Interviewer: What is the target?

Designer: The FAD assembly factor SdhE from a Rhodospirillaceae bacterium. The site spans helices and neighbouring loops, and the binder is an antibody Fv.

Interviewer: The target sequence is: MGETEEDLRRRLYYQAAHRGMKESDLLLGTFAKVHLPRFDATQLAEFDRLLQLQDRDILYWRLGQEPLPPEHDGPVMRLLLAFTLVAGFSISEKR

The starting binder is: VH: EVQLVESGGGLVQPGGSLRLSCAASGFTLSLYLMHWVRQAPGKGLEWVASISTVFSTTSYADSVKGRFTISADTSKNTAYLQMNSLRAEDTAVYYCARNTQFGMDYWGQGTLVTVSS VL: DIQMTQSPSSLSASVGDRVTITCRASQSSPQGVAWYQQKPGKAPKLLIYSATTLHSGVPSRFSGSRSGTDFTLTISSLQPEDFATYYCQQQSGTTVTFGQGTKVEIK

In silico complex, binder last:
Amino acid sequence: MGETEEDLRRRLYYQAAHRGMKESDLLLGTFAKVHLPRFDATQLAEFDRLLQLQDRDILYWRLGQEPLPPEHDGPVMRLLLAFTLVAGFSISEKR
Amino acid sequence: EVQLVESGGGLVQPGGSLRLSCAASGFTLSLYLMHWVRQAPGKGLEWVASISTVFSTTSYADSVKGRFTISADTSKNTAYLQMNSLRAEDTAVYYCARNTQFGMDYWGQGTLVTVSS
Amino acid sequence: DIQMTQSPSSLSASVGDRVTITCRASQSSPQGVAWYQQKPGKAPKLLIYSATTLHSGVPSRFSGSRSGTDFTLTISSLQPEDFATYYCQQQSGTTVTFGQGTKVEIK
Repeated sequence: MGETEEDLRRRLYYQAAHRGMKESDLLLGTFAKVHLPRFDATQLAEFDRLLQLQDRDILYWRLGQEPLPPEHDGPVMRLLLAFTLVAGFSISEKR
Repeated sequence: EVQLVESGGGLVQPGGSLRLSCAASGFTLSLYLMHWVRQAPGKGLEWVASISTVFSTTSYADSVKGRFTISADTSKNTAYLQMNSLRAEDTAVYYCARNTQFGMDYWGQGTLVTVSS
Repeated sequence: DIQMTQSPSSLSASVGDRVTITCRASQSSPQGVAWYQQKPGKAPKLLIYSATTLHSGVPSRFSGSRSGTDFTLTISSLQPEDFATYYCQQQSGTTVTFGQGTKVEIK
């Protein structure tokens, strides 16, 4: 029996929050906390692939130090690159 | 709610030093590339320095290299520009700005540095 | 290393005019160019990034285009609030270069 969507969301949150680097834990962990409850299956799959990337690369693209490669340019990646983290909460696009 | 507030500008003699501060609020400074950009009176924008604390990377314009040092204190969410060996041509409004893959989306109000004998 | 040559340095125009500002980069950049608007006594505001994408809240009369290393900012119908100085900007890694600016004045 495969992983349920609930189990998938829990695994992805754990992976996002345990990158081993303070900045990545904070960014990806908070992003996941805000967005994972609302992701559909396609978005969950994209986020799963995103979490396989190196934190260095994600941060380079987010900071604007390197251009985002077209092969990694998806809706979830764009949400992450636009995500603003503030102390105690995150500001994201309002619905 | 995102804000950048520069401070520390003022009047200084040539050869003197000043330290500028850029206090950030509404975002976590260590998750962004930060710039100092200056503008001499009646002139255009000139990039001065950049810092990425997550990568421990700094960059400087040739005009300030060896004289200016950019740094940050992530616990205070503040970036700094230490300016030494100041010259008349360093007279400018100094802005700090936040950089993303979408460009410099937030700027402070600027702080004036006047280098005059 | 990247040089940005912006033209014209100034122009005079009337409300309703189509205004075009150009910027040439000395080297090709995959990220393209950002455009900023600055009014006297104020910090610059981001208008356009990646050569063609409007920043959030920027009026649709602003547009950007790219042809190789030539970049263009266009204001389709100039409004009173558009009289300002405009800058193009390119980034390479952590280093940044601005064009010298274009002042748009009322005729």

How should we read the results?

Designer: All structures and binding effects here come from computation, not measurement. H: and L: mark the antibody's heavy and light chains, unprefixed residues are the target's, and numbering is sequential along each chain. Each variant is compared with its parent, the best design so far.

Interviewer: H:Gly26 grazes the Leu85 loop, while H:Thr28 and L:Gln31 hydrogen-bond to the backbones of Leu85 and Gly64, respectively. Is H:G26S+H:T28F+L:Q31M deleterious to binding?

Designer: No, it is predicted to be advantageous and becomes the parent. H:Phe28 lies against Leu26, Leu85 and Ala87, and L:Met31 against Gly64 and Pro67. Covering nonpolar surface probably helps, though no mutation is isolated.

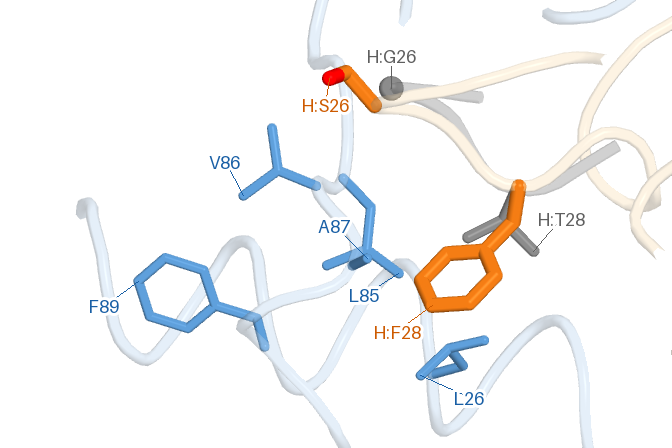
H:T28F and H:G26S near Leu26, Leu85 and Ala87, with old side chains gray, new ones orange and target residues blue. Dashes in these pictures mark polar contacts in a single prediction; the text follows the consensus of the predictions, so the two can differ.

Interviewer: H:Tyr32 hydrogen-bonds to Arg62, H:Leu33 touches Leu63, and L:Gln91 bonds to Gly64's backbone. Does H:Y32F+H:L33I+L:Q91S reduce affinity?

Designer: Yes, predicted affinity falls sharply. H:Ile33 still meets Leu63, but the other two positions lose their hydrogen bonds, and more vanish nearby, suggesting a disrupted polar network.

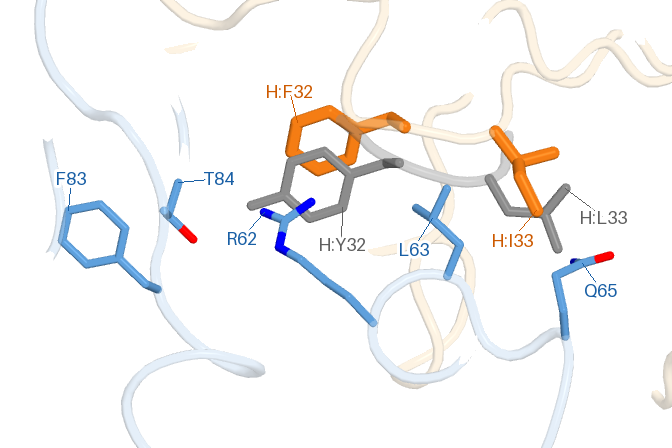
H:Y32F and H:L33I beside Arg62 and Leu63.

Interviewer: H:F28R+H:Y32W+H:S52H alters the residues contacting the Leu85 patch, Arg62 and Gln65. Where does it stand?

Designer: Far behind the parent in the predictions, with no reliable binding pose. Arginine may suit the nonpolar patch poorly.

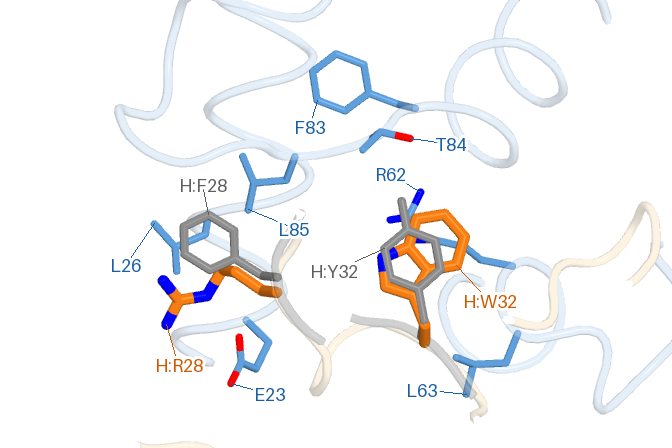
H:F28R and H:Y32W with Leu26, Arg62 and Leu85.

Interviewer: H:Leu33 meets Leu63, H:Ser52 bonds to Gln65, and H:Phe102 covers Leu81 and Ala82. Does H:L33F+H:S52H+H:F102L bind more tightly?

Designer: No, it is expected to bind far less tightly. Its placement is uncertain, so crowding by the two new rings is only a guess.

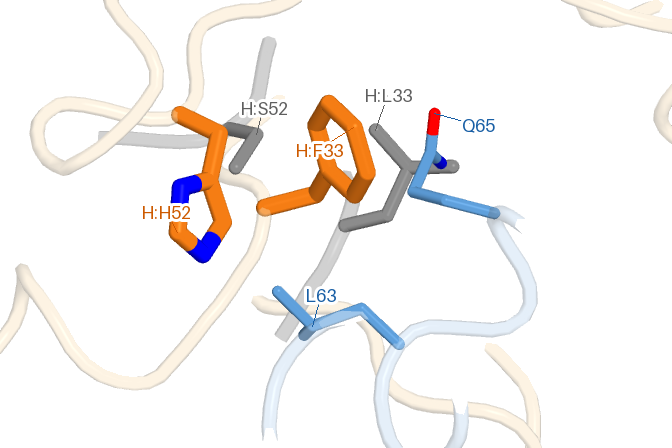
H:L33F and H:S52H with Leu63 and Gln65.

Interviewer: H:Asn99 hydrogen-bonds to Leu63's backbone. Estimate whether H:N99S improves, impairs or maintains binding.

Designer: It improves predicted binding and is carried forward. Serine only brushes Leu63, H:Tyr32 loses its hold on Arg62, and H:Ser52 releases Gln65. However, H:Ser26 gains a backbone hydrogen bond with Ala87, H:Ser30 meets Glu23, and H:Thr100 meets Arg62. A smaller residue may let the loops settle differently.

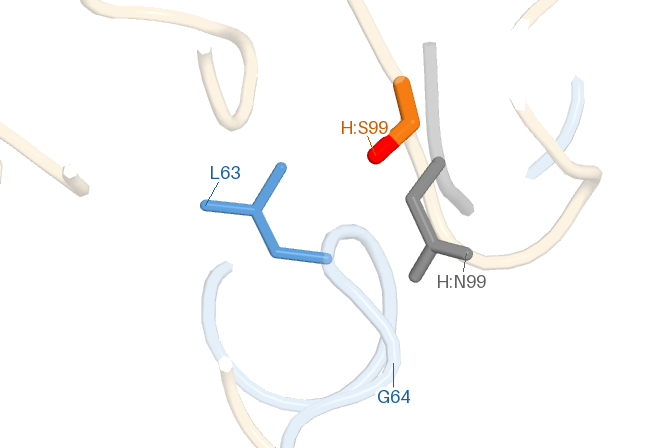
H:N99S beside Leu63 and Gly64.

Interviewer: H:Ser30 and H:Val54 rest against Glu23, and H:Thr100 against Arg62. Is H:S30N+H:V54H+H:T100R deleterious?

Designer: Yes, the prediction is severely unfavourable, and no dependable pose emerges. Placing arginine near Arg62 could cause repulsion.

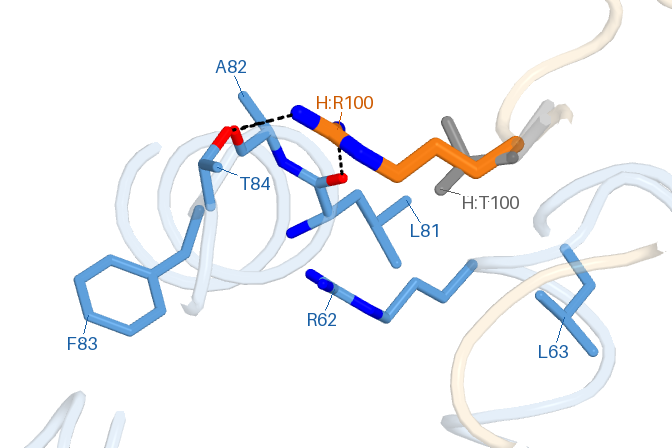
H:T100R with Arg62, Leu63 and Leu81.

Interviewer: H:Tyr32 now only skims Arg62, Leu63, Thr84 and Leu85. Does H:Y32D reduce affinity?

Designer: Yes, computed affinity drops greatly, despite a new salt bridge to Arg62. H:Arg98 now sits near that same positive charge, and the Ala87 bond disappears. These costs, with the missing ring, may outweigh the bridge.

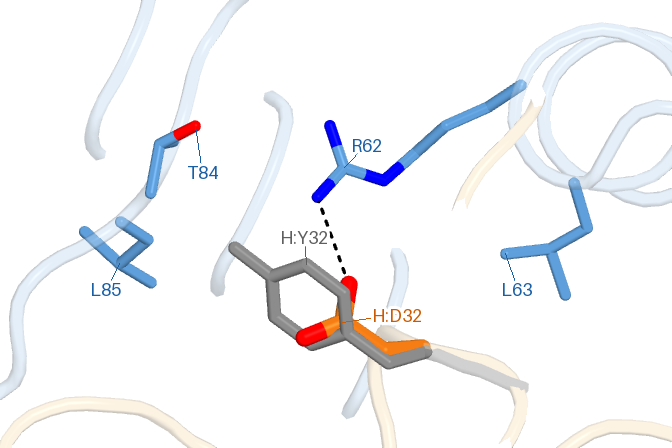
H:Y32D among Arg62, Leu63, Thr84 and Leu85.

Interviewer: H:Leu31 touches Glu23 and Leu85; H:Phe55 contacts Arg56, Leu59, Tyr60 and Leu63; L:Pro30 meets Pro67. Where does H:L31S+H:F55L+L:P30F stand?

Designer: It is predicted to fall far behind and cannot be placed with confidence. Shrinking two hydrophobic contact residues plausibly contributes.

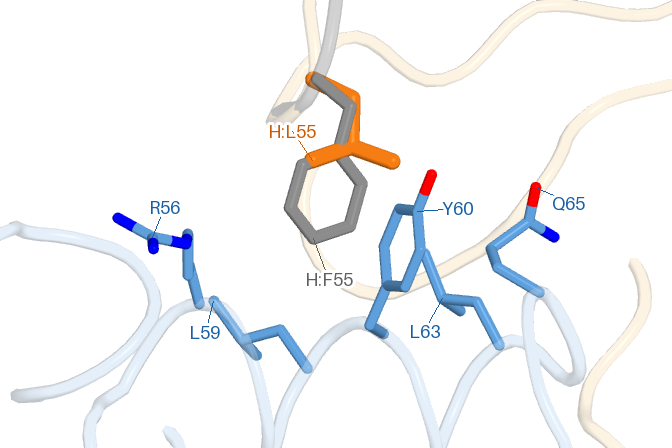
H:F55L, overlaid on the parent's pose, near Arg56, Leu59, Tyr60 and Leu63.

Interviewer: H:Ser56 and H:Thr57 make no lasting contact, while H:Phe102 covers Leu81 and Ala82. Does H:S56G+H:T57S+H:F102M bind more tightly?

Designer: Yes, as modelled, and it becomes the parent. H:Met102 keeps Ala82, H:Gln101 trades a hydrogen bond to Trp61's backbone for one to Leu81's, and H:Ser52 regains Gln65. Small loop adjustments may be responsible, but the credit cannot be divided.

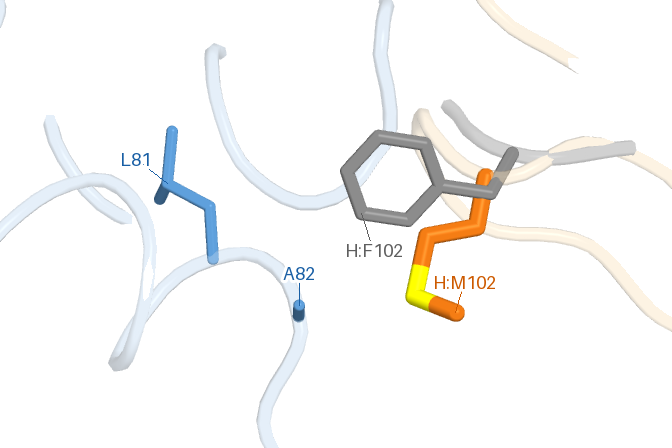
H:F102M beside Leu81 and Ala82.

Interviewer: H:Tyr32 skims Arg62, L:Gly93 grazes Gly64 and Gln65, and L:Thr94 leans on Gln65. What is your estimate for H:Y32L+L:G93V+L:T94S?

Designer: It greatly impairs predicted binding. L:Ser94, H:Leu33 and H:Ser52 all lose contacts with Gln65, while H:Leu32 and L:Val93 make only glancing contact. The fit around Gln65 seems to loosen.

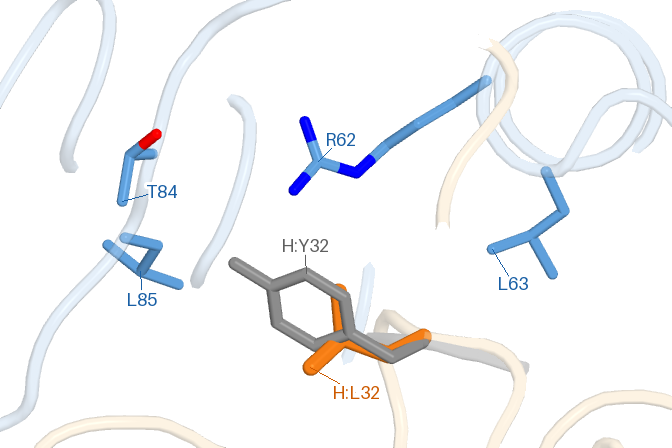
H:Y32L near Arg62 and Leu63.

Interviewer: H:Ser26 bonds to Ala87, H:Leu33 touches Leu63 and Gln65, and H:Val54 meets Glu23. Is H:S26I+H:L33Y+H:V54Y deleterious?

Designer: Yes, it is predicted to be. H:Ile26 meets Val86, H:Tyr33 bonds to Leu63's backbone, and H:Tyr54 reaches Leu59, Tyr60 and Leu63. But H:Phe55 loses Arg56 and Leu59, suggesting that neighbouring rings compete for one surface.

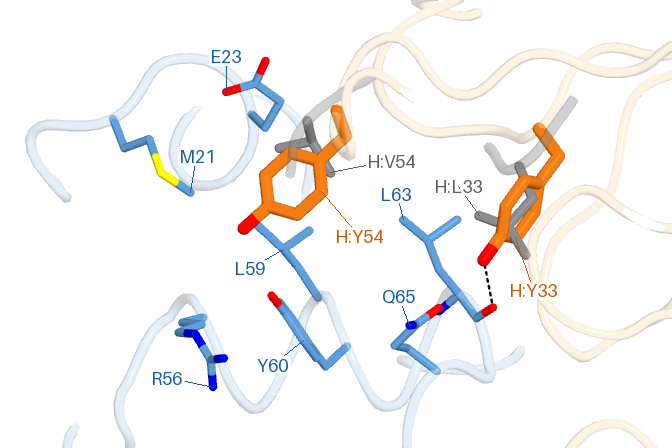
H:V54Y and H:L33Y near Glu23, Leu59, Tyr60 and Leu63.

Interviewer: Does H:Y32Q, replacing the tyrosine that skims Arg62 and its surroundings, reduce affinity?

Designer: Yes, it lowers expected affinity. Glutamine only brushes Leu63, and H:Phe28 leaves Leu26, although other contacts form. The tyrosine may help position its loop.

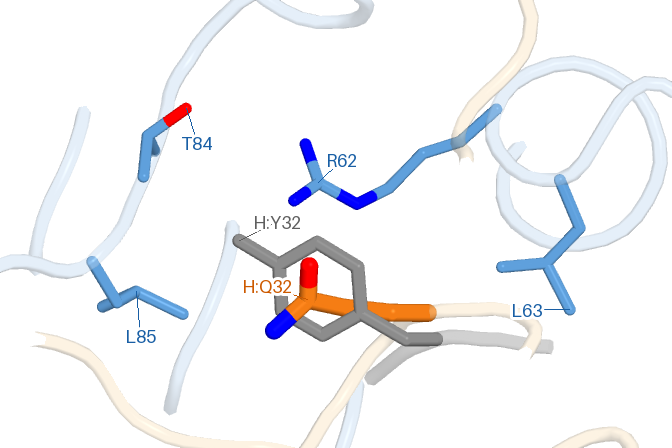
H:Y32Q with Arg62, Leu63, Thr84 and Leu85.

Interviewer: H:Leu31 contacts Glu23, Leu26 and Leu85, H:Val54 meets Glu23, and H:Phe55 covers the Leu59 helix. Where does H:L31F+H:V54E+H:F55P stand?

Designer: Far behind, by prediction, and without a trustworthy pose. Glutamate could repel Glu23, and proline removes an aromatic contact while possibly distorting the loop.

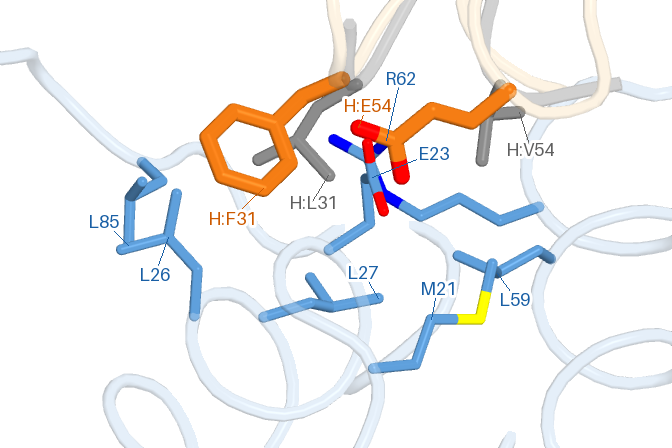
H:L31F and H:V54E, overlaid on the parent's pose, near Glu23, Leu26 and Leu85.

Interviewer: H:Arg98 only just reaches Thr84. Does H:R98G bind more tightly?

Designer: No, less tightly in the model. Glycine makes no stable contact, and L:Gln91 no longer rests against Gly64. That explains little; perhaps the arginine supports its loop's shape.

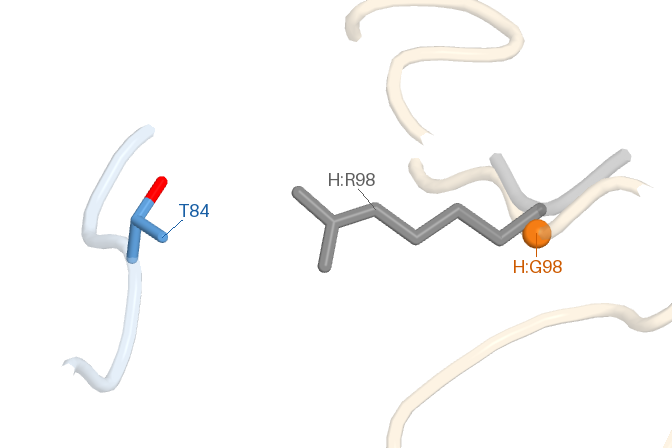
H:R98G near Thr84.

Interviewer: H:Ser30 touches Glu23, H:Tyr32 skims Arg62, and H:Ser52 bonds to Gln65. Would H:S30L+H:Y32N+H:S52R improve, impair or maintain binding?

Designer: It is expected to impair it. H:Leu30 keeps Glu23 and H:Arg52 hydrogen-bonds to Tyr60 and Gln65, but L:Gln91 loses its bonds to the Leu63 and Gly64 backbones. That loss, or the missing tyrosine, may outweigh the gains.

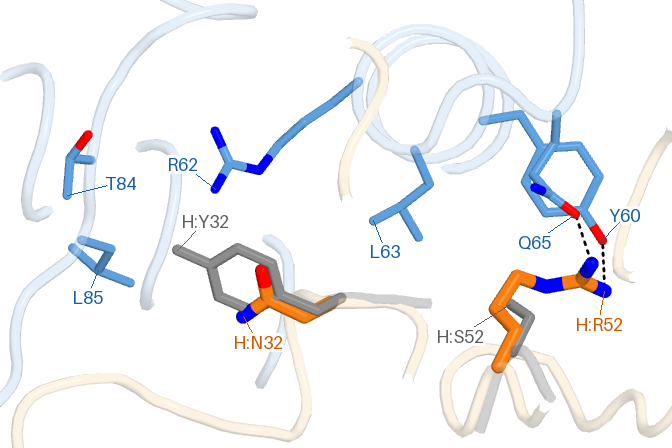
H:S52R and H:Y32N near Tyr60, Arg62, Leu63 and Gln65.

Interviewer: L:Thr94 leans on Gln65. Is L:T94I deleterious?

Designer: No, it is predicted to be about neutral, so the parent stays. Isoleucine keeps the contact, suggesting the hydroxyl is dispensable.

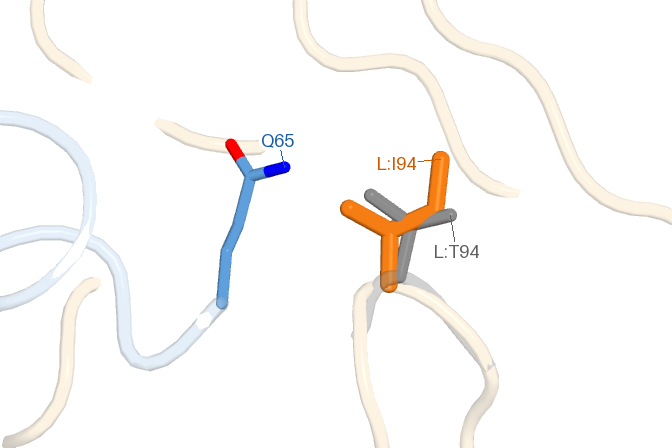
L:T94I beside Gln65.

Interviewer: Which design is best overall?

Designer: The one carrying H:G26S+H:T28F+H:S56G+H:T57S+H:N99S+H:F102M+L:Q31M. It is predicted to bind far better than the start, with a confidently modelled interface.

Its sequence is: VH: EVQLVESGGGLVQPGGSLRLSCAASSFFLSLYLMHWVRQAPGKGLEWVASISTVFGSTSYADSVKGRFTISADTSKNTAYLQMNSLRAEDTAVYYCARSTQMGMDYWGQGTLVTVSS VL: DIQMTQSPSSLSASVGDRVTITCRASQSSPMGVAWYQQKPGKAPKLLIYSATTLHSGVPSRFSGSRSGTDFTLTISSLQPEDFATYYCQQQSGTTVTFGQGTKVEIK

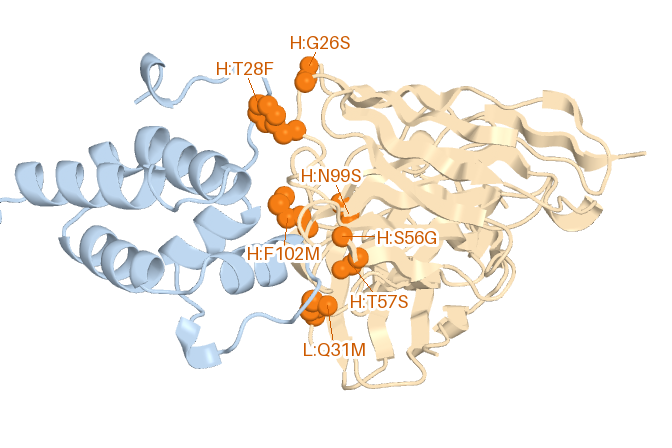
The final complex, with the target pale blue, the binder pale orange and side chains that differ from the start as orange spheres.

Interviewer: What does this target want from a binder?

Designer: The predictions favour hydrophobic cover: H:Phe28 and H:Leu31 over Leu26 and Leu85, H:Phe55 along the helix from Arg56 to Leu63, H:Met102 on Ala82, and L:Met31 on Pro67. Hydrogen bonds from H:Ser26, H:Gln101 and L:Gln91 to the target's backbone complete the fit. Most of this evidence comes from combined mutations.

Single mutations favour serine over asparagine at H:99, accept threonine or isoleucine at L:94, and argue for keeping H:Tyr32 and H:Arg98 despite their light contacts. More tentatively, the predictions favour avoiding bulky residues at H:33, H:52 and H:54, and like charges near Glu23 or Arg62.